Side-chain swaps in a nanobody directed at a UPF0102 protein

A histidine in a surface loop marks the site studied here on UPF0102 protein UX39_C0002G0045 from Candidatus Magasanikbacteria. Around it lie strands, a short turn and an arginine-rich helix end. The binder is a 112-residue nanobody. Nothing here has been measured: all structures and effects on binding come from a model.

Target sequence: MAQGGNTKLTLGRWGEEQAAHYIRGLGFNVLERNFFARVGELDIVAQRHGVLNFFEVKTRRNASHGTHESVTAGKRHRFACAVRVYLQRRRVPHDHPCQCGVITVVGFPGGPCAITLWYLSTFDLTWF

Starting nanobody: EVQLVESGGGLVQAGGSLRLSCVASGINIEGDFMAWYRQPPGNERDWVATIYGGSTLYADSVKGRFTVSRDNAKNTLYLQMNSLEPEDTATYYCWDLFNSIWGQGTLVTVSS

Predicted starting complex, target first:
């Protein structure tokens, strides 16, 4: 947690910055951040090799809960709805190459930082 | 006004080549995530090729035959189409992600 000084960087905002740096190191270009829809939000929209990638970022101070166990059906539904809204607003046809994933950031400013990326299957997105 | 205008379509014999242009006005397309799509008669639009910076990706059906490129000075996206086949007959559209816009399309007809 960034407790010093006048900067009010939340753990979540810090985690999103770390996630963005991490995927840039993997060769992604960040196209858009913090896309909001009434039903949910997308934390990062990126591309690599022409494929659109949609990421939700989950930040935790420590690894006590496991990385992907916190994704519930409801959270997954809201994320997928936000992706669908994004595709509609940007007028992206369904057959454009796309991937969705979750980036888990474990750590805090000035401390350890462990990052993992998990891709969701196409099946997880088609059930709406 | 903001628009994308495709041109360069026409009738060509199988094995031939065409270069399509997509000229942008009212926006700067430098560095934008952009793609070409095509709509065969009576069918849905199919993704053809994508460009972002130095990255490109192609549909399997056109890989090795089509090349997408961008001339930032002319604010123009190109699709070079070589070794054309009758199955490439379609209306070709360009699309820009950041501005959420499509062009009006240019018809390509490949005769056998």

Residues are numbered sequentially along each chain, without an antibody numbering scheme. At the start, binder Phe33, Tyr37, Trp47 and Thr50 surround that histidine, target His96. The binder's CDR2 loop faces target Gln47 to Gly50, while CDR3 meets target Arg89 to Val92. Each candidate is made from, and compared with, the parent sequence, meaning the best design so far.

With histidine in place of Thr50 and alanine in place of Thr56, the binder's predicted hold on the target is far weaker. Thr50 rests against target Gly50 and His96, whereas Thr56 only grazes target His49. The model cannot place this candidate reliably. A ring may be too bulky at position 50, but the two swaps cannot be separated.

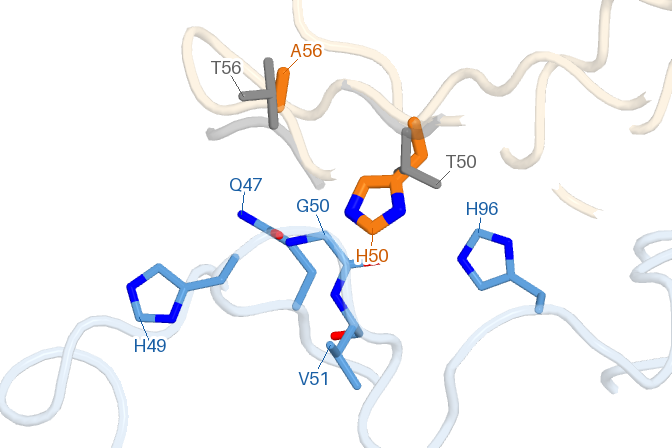
Histidine in place of Thr50 and alanine in place of Thr56, laid onto the parent's pose near target His49, Gly50 and His96, with old side chains gray, new ones orange and target residues blue. Throughout, dashed lines are the polar contacts of just the one model drawn; the discussion ignores those that don't recur across predictions.

Arginine in place of Phe33, with tyrosine in place of Leu57, greatly weakens predicted binding. Phe33 lies against target Gln47, Gly50, Leu52 and His96, and Leu57 against target His49, Gly50 and Pro97. No dependable complex emerges. Burying a charge beside target Leu52 could be costly, as could extra bulk at the turn.

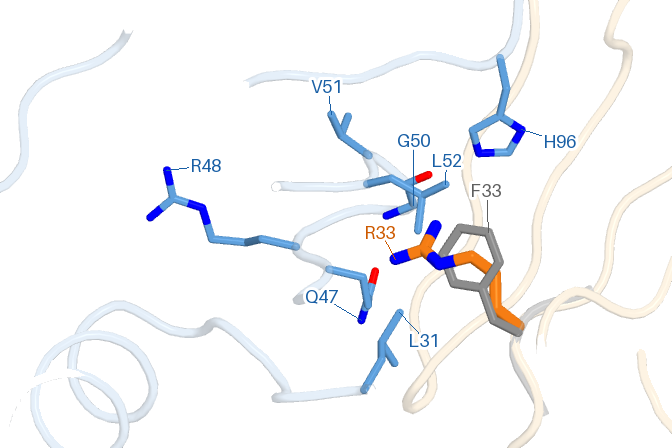
Arginine in place of Phe33, laid onto the parent's pose among target Leu31, Gln47, Leu52 and His96.

The candidate with tyrosine in place of Ala35 and isoleucine in place of Leu97 looks, in the model, like a much worse binder than its parent. Ala35 just reaches target His96, and Leu97 leans on target Tyr86 and Arg90. The candidate's position is uncertain, perhaps because tyrosine overfills alanine's space or because isoleucine branches too near the backbone.

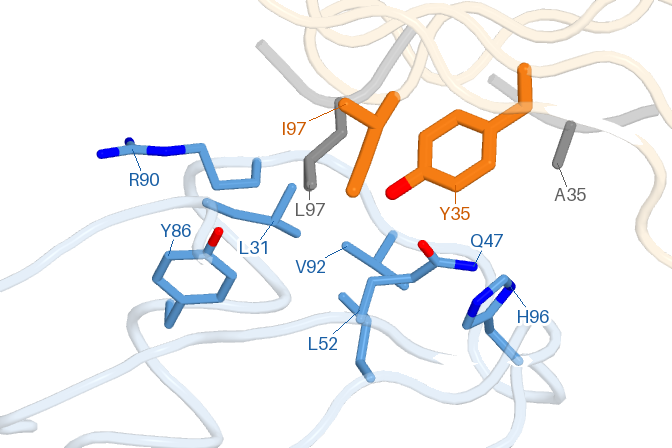
Tyrosine in place of Ala35 and isoleucine in place of Leu97, with target Tyr86, Arg90 and His96.

For glycine in place of Leu57, predicted binding improves greatly. Leucine's packing against target His49, Gly50 and Pro97 dwindles to a faint touch on the turn, and binder Trp47 stops packing against target Asp95. In exchange, binder Ser55 forms a hydrogen bond to target Gln47, Tyr37 settles against target His96, and Trp95 against target Arg91. Removing the side chain seems to let the rest of the binder seat better. This candidate becomes the parent sequence.

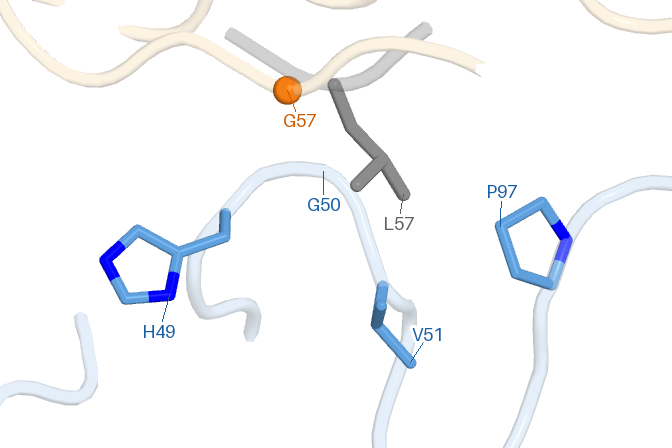
Glycine in place of Leu57, beside target His49, Gly50 and Pro97.

According to the model, tyrosine in place of Phe33 with isoleucine in place of Leu97 moves binding sharply downward. Tyr33 keeps the ring's packing against target Leu31, Gln47, Leu52 and His96, adding hydrogen bonds to His96 and the Gly50 backbone. Ile97 touches target Leu52, Tyr86, Arg90 and Val92, where this parent's leucine touches only Arg90. These richer contacts do not explain the loss.

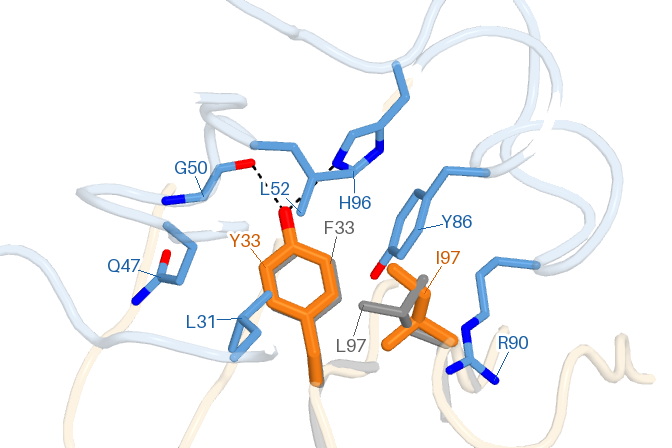
Tyrosine in place of Phe33 and isoleucine in place of Leu97, with target Gly50, Leu52, Tyr86, Arg90 and His96.

With arginine in place of Thr50 and threonine in place of Leu97, the modelled hold is much weaker. The parent's residues rest on target Gly50 and Arg90 respectively, but the candidate finds no convincing placement. Arginine may lack room, and threonine offers less hydrophobic surface than leucine.

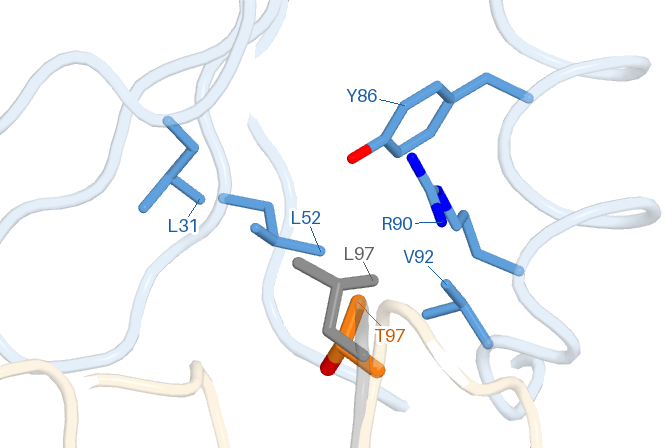
Threonine in place of Leu97, laid onto the parent's pose near target Tyr86, Arg90 and Val92.

Lysine in place of Tyr52 is predicted to weaken binding severely. Tyrosine covers target Asn29, Leu31 and Gln47, while lysine reaches only the first two. Farther off, binder Trp95 loses its packing and backbone hydrogen bond with target Arg91. A flexible, charged chain appears to be a poor substitute for a broad ring across these strands.

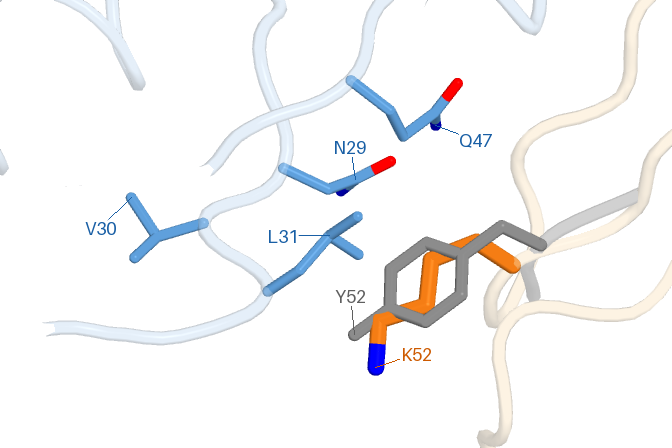
Lysine in place of Tyr52, with target Asn29, Leu31 and Gln47.

Asparagine in place of Tyr52 and serine in place of Leu97 give what the model sees as a far worse binder. Small polar groups replace the side chains that cover target Asn29, Leu31, Gln47 and Arg90, and no trustworthy arrangement results. Lost packing at either position could be responsible.

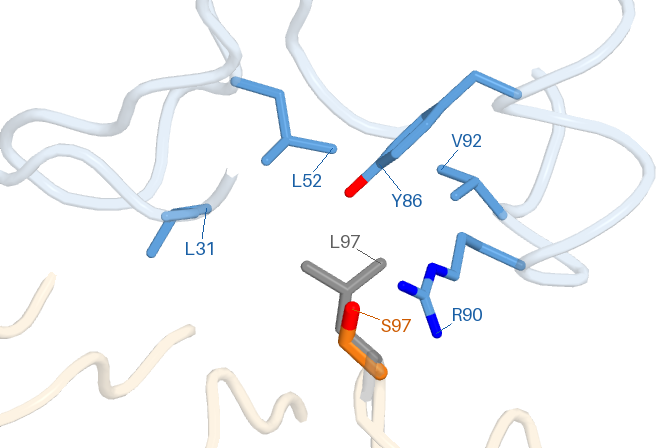
Serine in place of Leu97, laid onto the parent's pose near target Tyr86, Arg90 and Val92.

For tyrosine in place of Phe33 and threonine in place of Tyr58, computed binding improves. Tyr33 again preserves the ring's packing and adds hydrogen bonds to target His96 and the Gly50 backbone. Neither residue at position 58 makes steady contact with the target. The hydroxyl of Tyr33 is thus a plausible source of the gain, though an indirect effect of Thr58 remains possible. The result also casts suspicion on Ile97 in the earlier pairing with Tyr33. Both swaps enter the parent sequence.

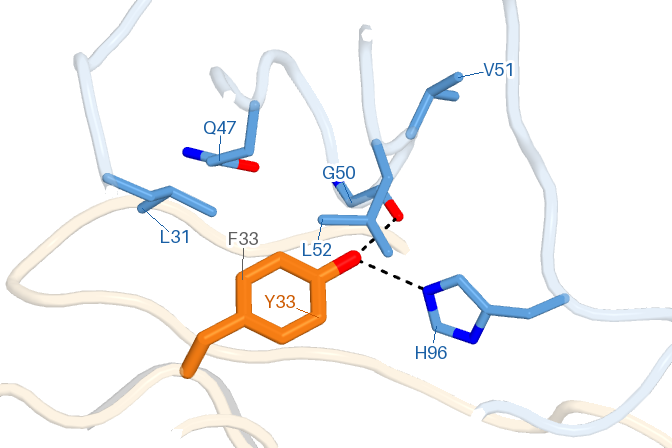
Tyrosine in place of Phe33, among target Leu31, Gln47, Gly50, Leu52 and His96.

In the model, leucine in place of Tyr33 sends binding steeply downward. Leucine still touches target Leu31 and Gln47, but loses Leu52, His96 and both hydrogen bonds. CDR3 shifts too: Phe98 meets target Glu32 and Ser100 meets target Arg91, against which binder Trp102 no longer packs. Position 33 seems to need a ring's reach as well as hydrophobicity.

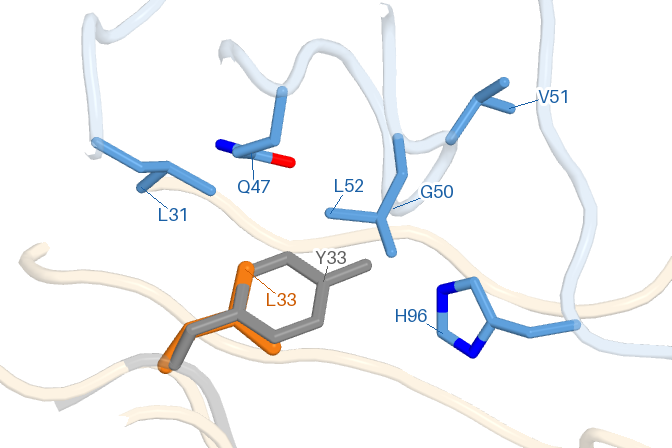
Leucine in place of Tyr33, among target Leu31, Gln47, Leu52 and His96.

With valine in place of Phe98, the binder's hold is expected to be weaker. The backbone hydrogen bond to target Arg90 survives, but packing against target Leu31 disappears, probably because valine is too short. Binder Leu97 also loses touch with target Tyr86, while Tyr33 gains packing on target Gly50.

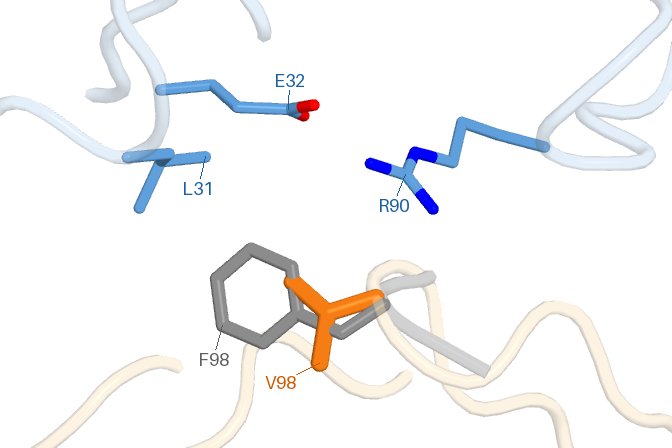
Valine in place of Phe98, with target Leu31, Glu32 and Arg90.

Glycine in place of Ser55 weakens predicted binding. Serine's hydrogen bond to target Gln47 vanishes, and glycine makes no lasting contact. A polar side chain therefore appears useful here, although added loop flexibility could also contribute.

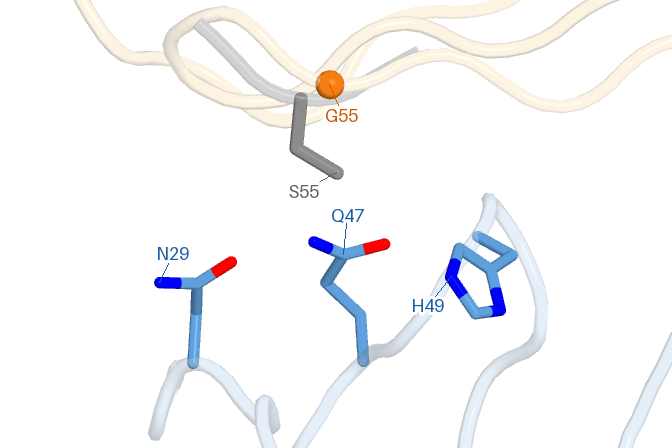
Glycine in place of Ser55, near target Asn29, Gln47 and His49.

The candidate with lysine in place of Tyr33 and tyrosine in place of Ser55 looks far worse than its parent in the model, which cannot settle on a complex. The swaps remove the ring against target His96 and the small partner of target Gln47. Since other single swaps at both positions are unfavorable, either could matter.

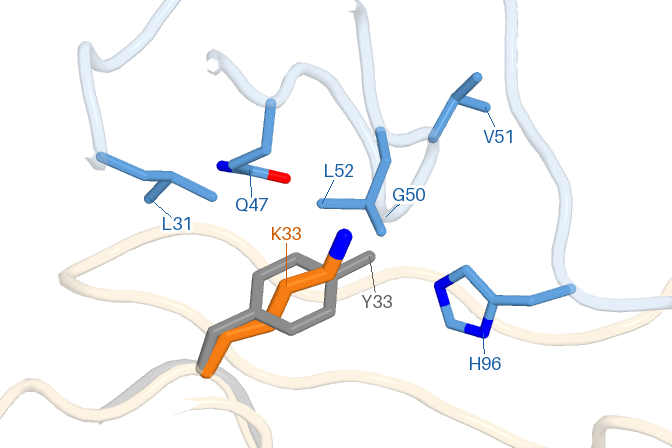
Lysine in place of Tyr33, laid onto the parent's pose among target Gln47, Gly50, Leu52 and His96.

For phenylalanine in place of Tyr33 and serine in place of Gly57, predicted binding deteriorates greatly. Phe33 keeps target Leu31, Gln47 and Leu52, but loses His96 and both hydrogen bonds. Ser57 presses on target His49, while binder Ser55 loses its bond to target Gln47 and Leu97 leaves target Tyr86. Even a small side chain at 57 may hold CDR2 away, though its effect is mixed with that of the missing hydroxyl.

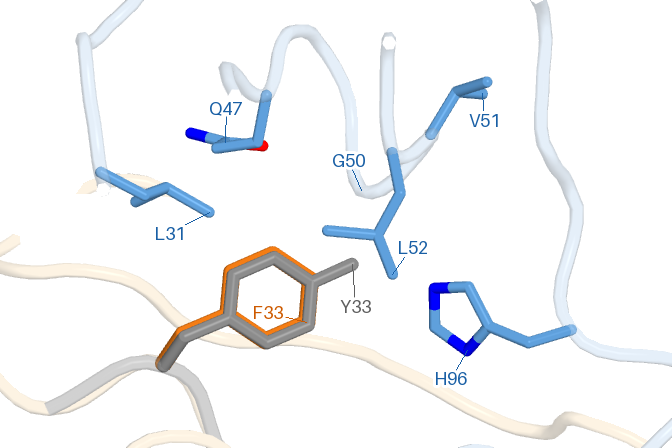
Phenylalanine in place of Tyr33, among target Leu31, Gln47, Gly50, Leu52 and His96.

Modelled binding moves far downward with threonine in place of both Trp95 and Phe98. Trp95 hydrogen-bonds to the backbone of target Arg90 and Arg91 and lies against Arg91, Val92 and His96, while Phe98 covers target Leu31. No credible placement is found, plausibly because CDR3 has lost so much aromatic surface.

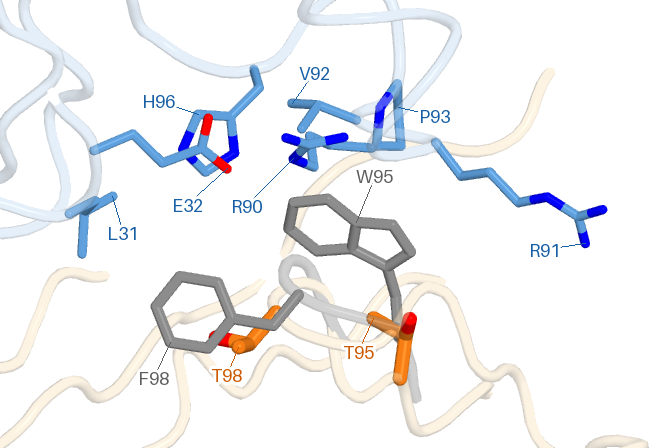
Threonine in place of Trp95 and Phe98, with target Leu31, Arg90, Arg91, Val92 and His96.

With aspartate in place of Ser55 and alanine in place of Ser100, the predicted hold is stronger. Asp55 keeps the hydrogen bond to target Gln47 and now packs against target His49, bonding to its side chain and backbone. A carboxylate suits this cluster of donors. Ala100 gives up serine's bond to the target Arg89 backbone, but rests against Arg91 as well as Arg90. Binder Leu97 loses target Tyr86. Neither swap can be credited alone, and both pass into the parent sequence.

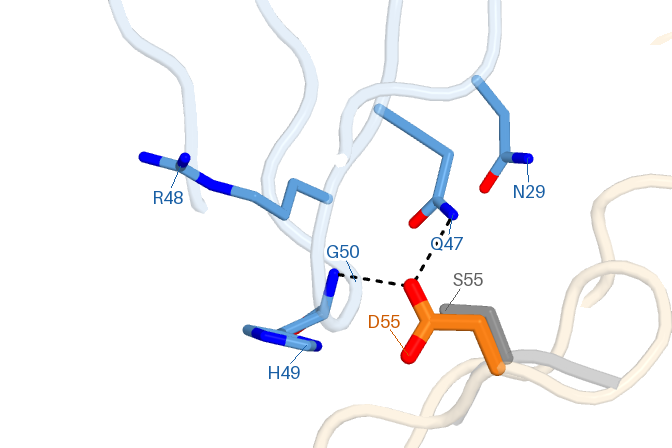
Aspartate in place of Ser55, with target Gln47, His49 and Gly50.

Isoleucine in place of Trp95, with valine in place of Leu97, is computed to weaken binding. Ile95 retains none of tryptophan's contacts, and Val97 meets target Val92 instead of Arg90. The interface rearranges: binder Arg45 forms a salt bridge with target Asp95, binder Asp46 moves away from that like charge, and Trp47 and Phe98 gain packing on target Gly50 and Arg90. These gains apparently do not offset the losses, which include Trp47's backbone bond to target Asp95 and Tyr37's packing on target His96.

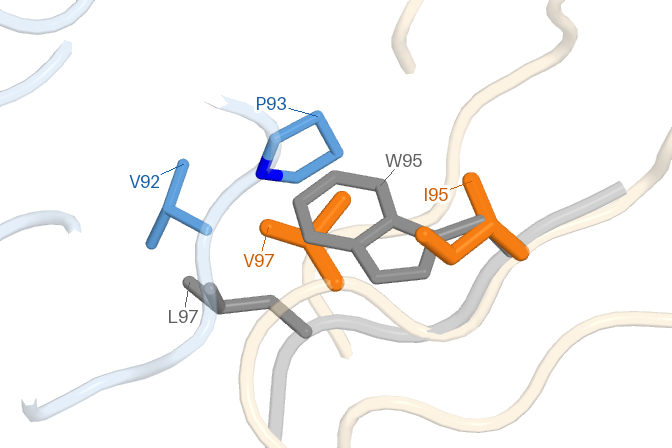
Isoleucine in place of Trp95 and valine in place of Leu97, with the old binder laid onto the new pose near target Val92 and Pro93.

The best design overall carries Tyr33, Asp55, Gly57, Thr58 and Ala100. It is predicted to bind far better than the starting nanobody, and its interface is modelled with confidence.

Final sequence: EVQLVESGGGLVQAGGSLRLSCVASGINIEGDYMAWYRQPPGNERDWVATIYGGDTGTADSVKGRFTVSRDNAKNTLYLQMNSLEPEDTATYYCWDLFNAIWGQGTLVTVSS

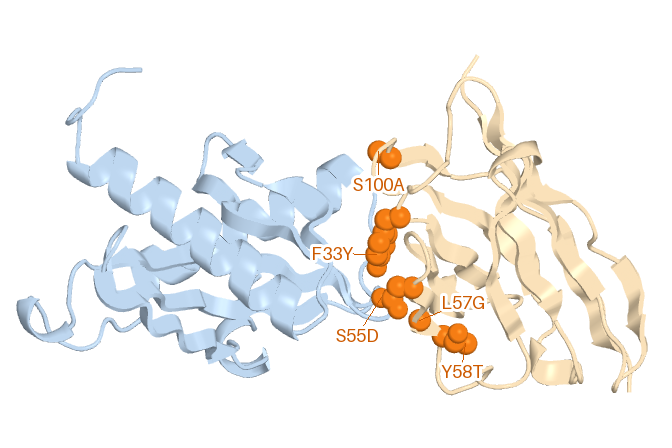
The whole final complex, with the target pale blue, the binder pale orange and side chains that differ from the start as orange spheres.

For this target, the predictions favor aromatic packing anchored by hydrogen bonds. Binder Tyr33 spans target Leu31 to His96, Tyr52 and Phe98 cover the strand surface around target Leu31, and Trp95 grips the backbone of target Arg90 and Arg91. Framework Tyr37, Trp47 and Trp102 support the target's histidine loop, although they are never varied. At the target's His49 turn, the model prefers a compact polar residue at binder position 55, especially aspartate when paired with Ala100, and no side chain at 57. Thr50 and Leu97 are best retained, with the caution that they are only ever changed alongside other positions. The predictions argue against replacing the interface rings with aliphatic or charged side chains, crowding the turn, and assuming that more contacts mean a better binder.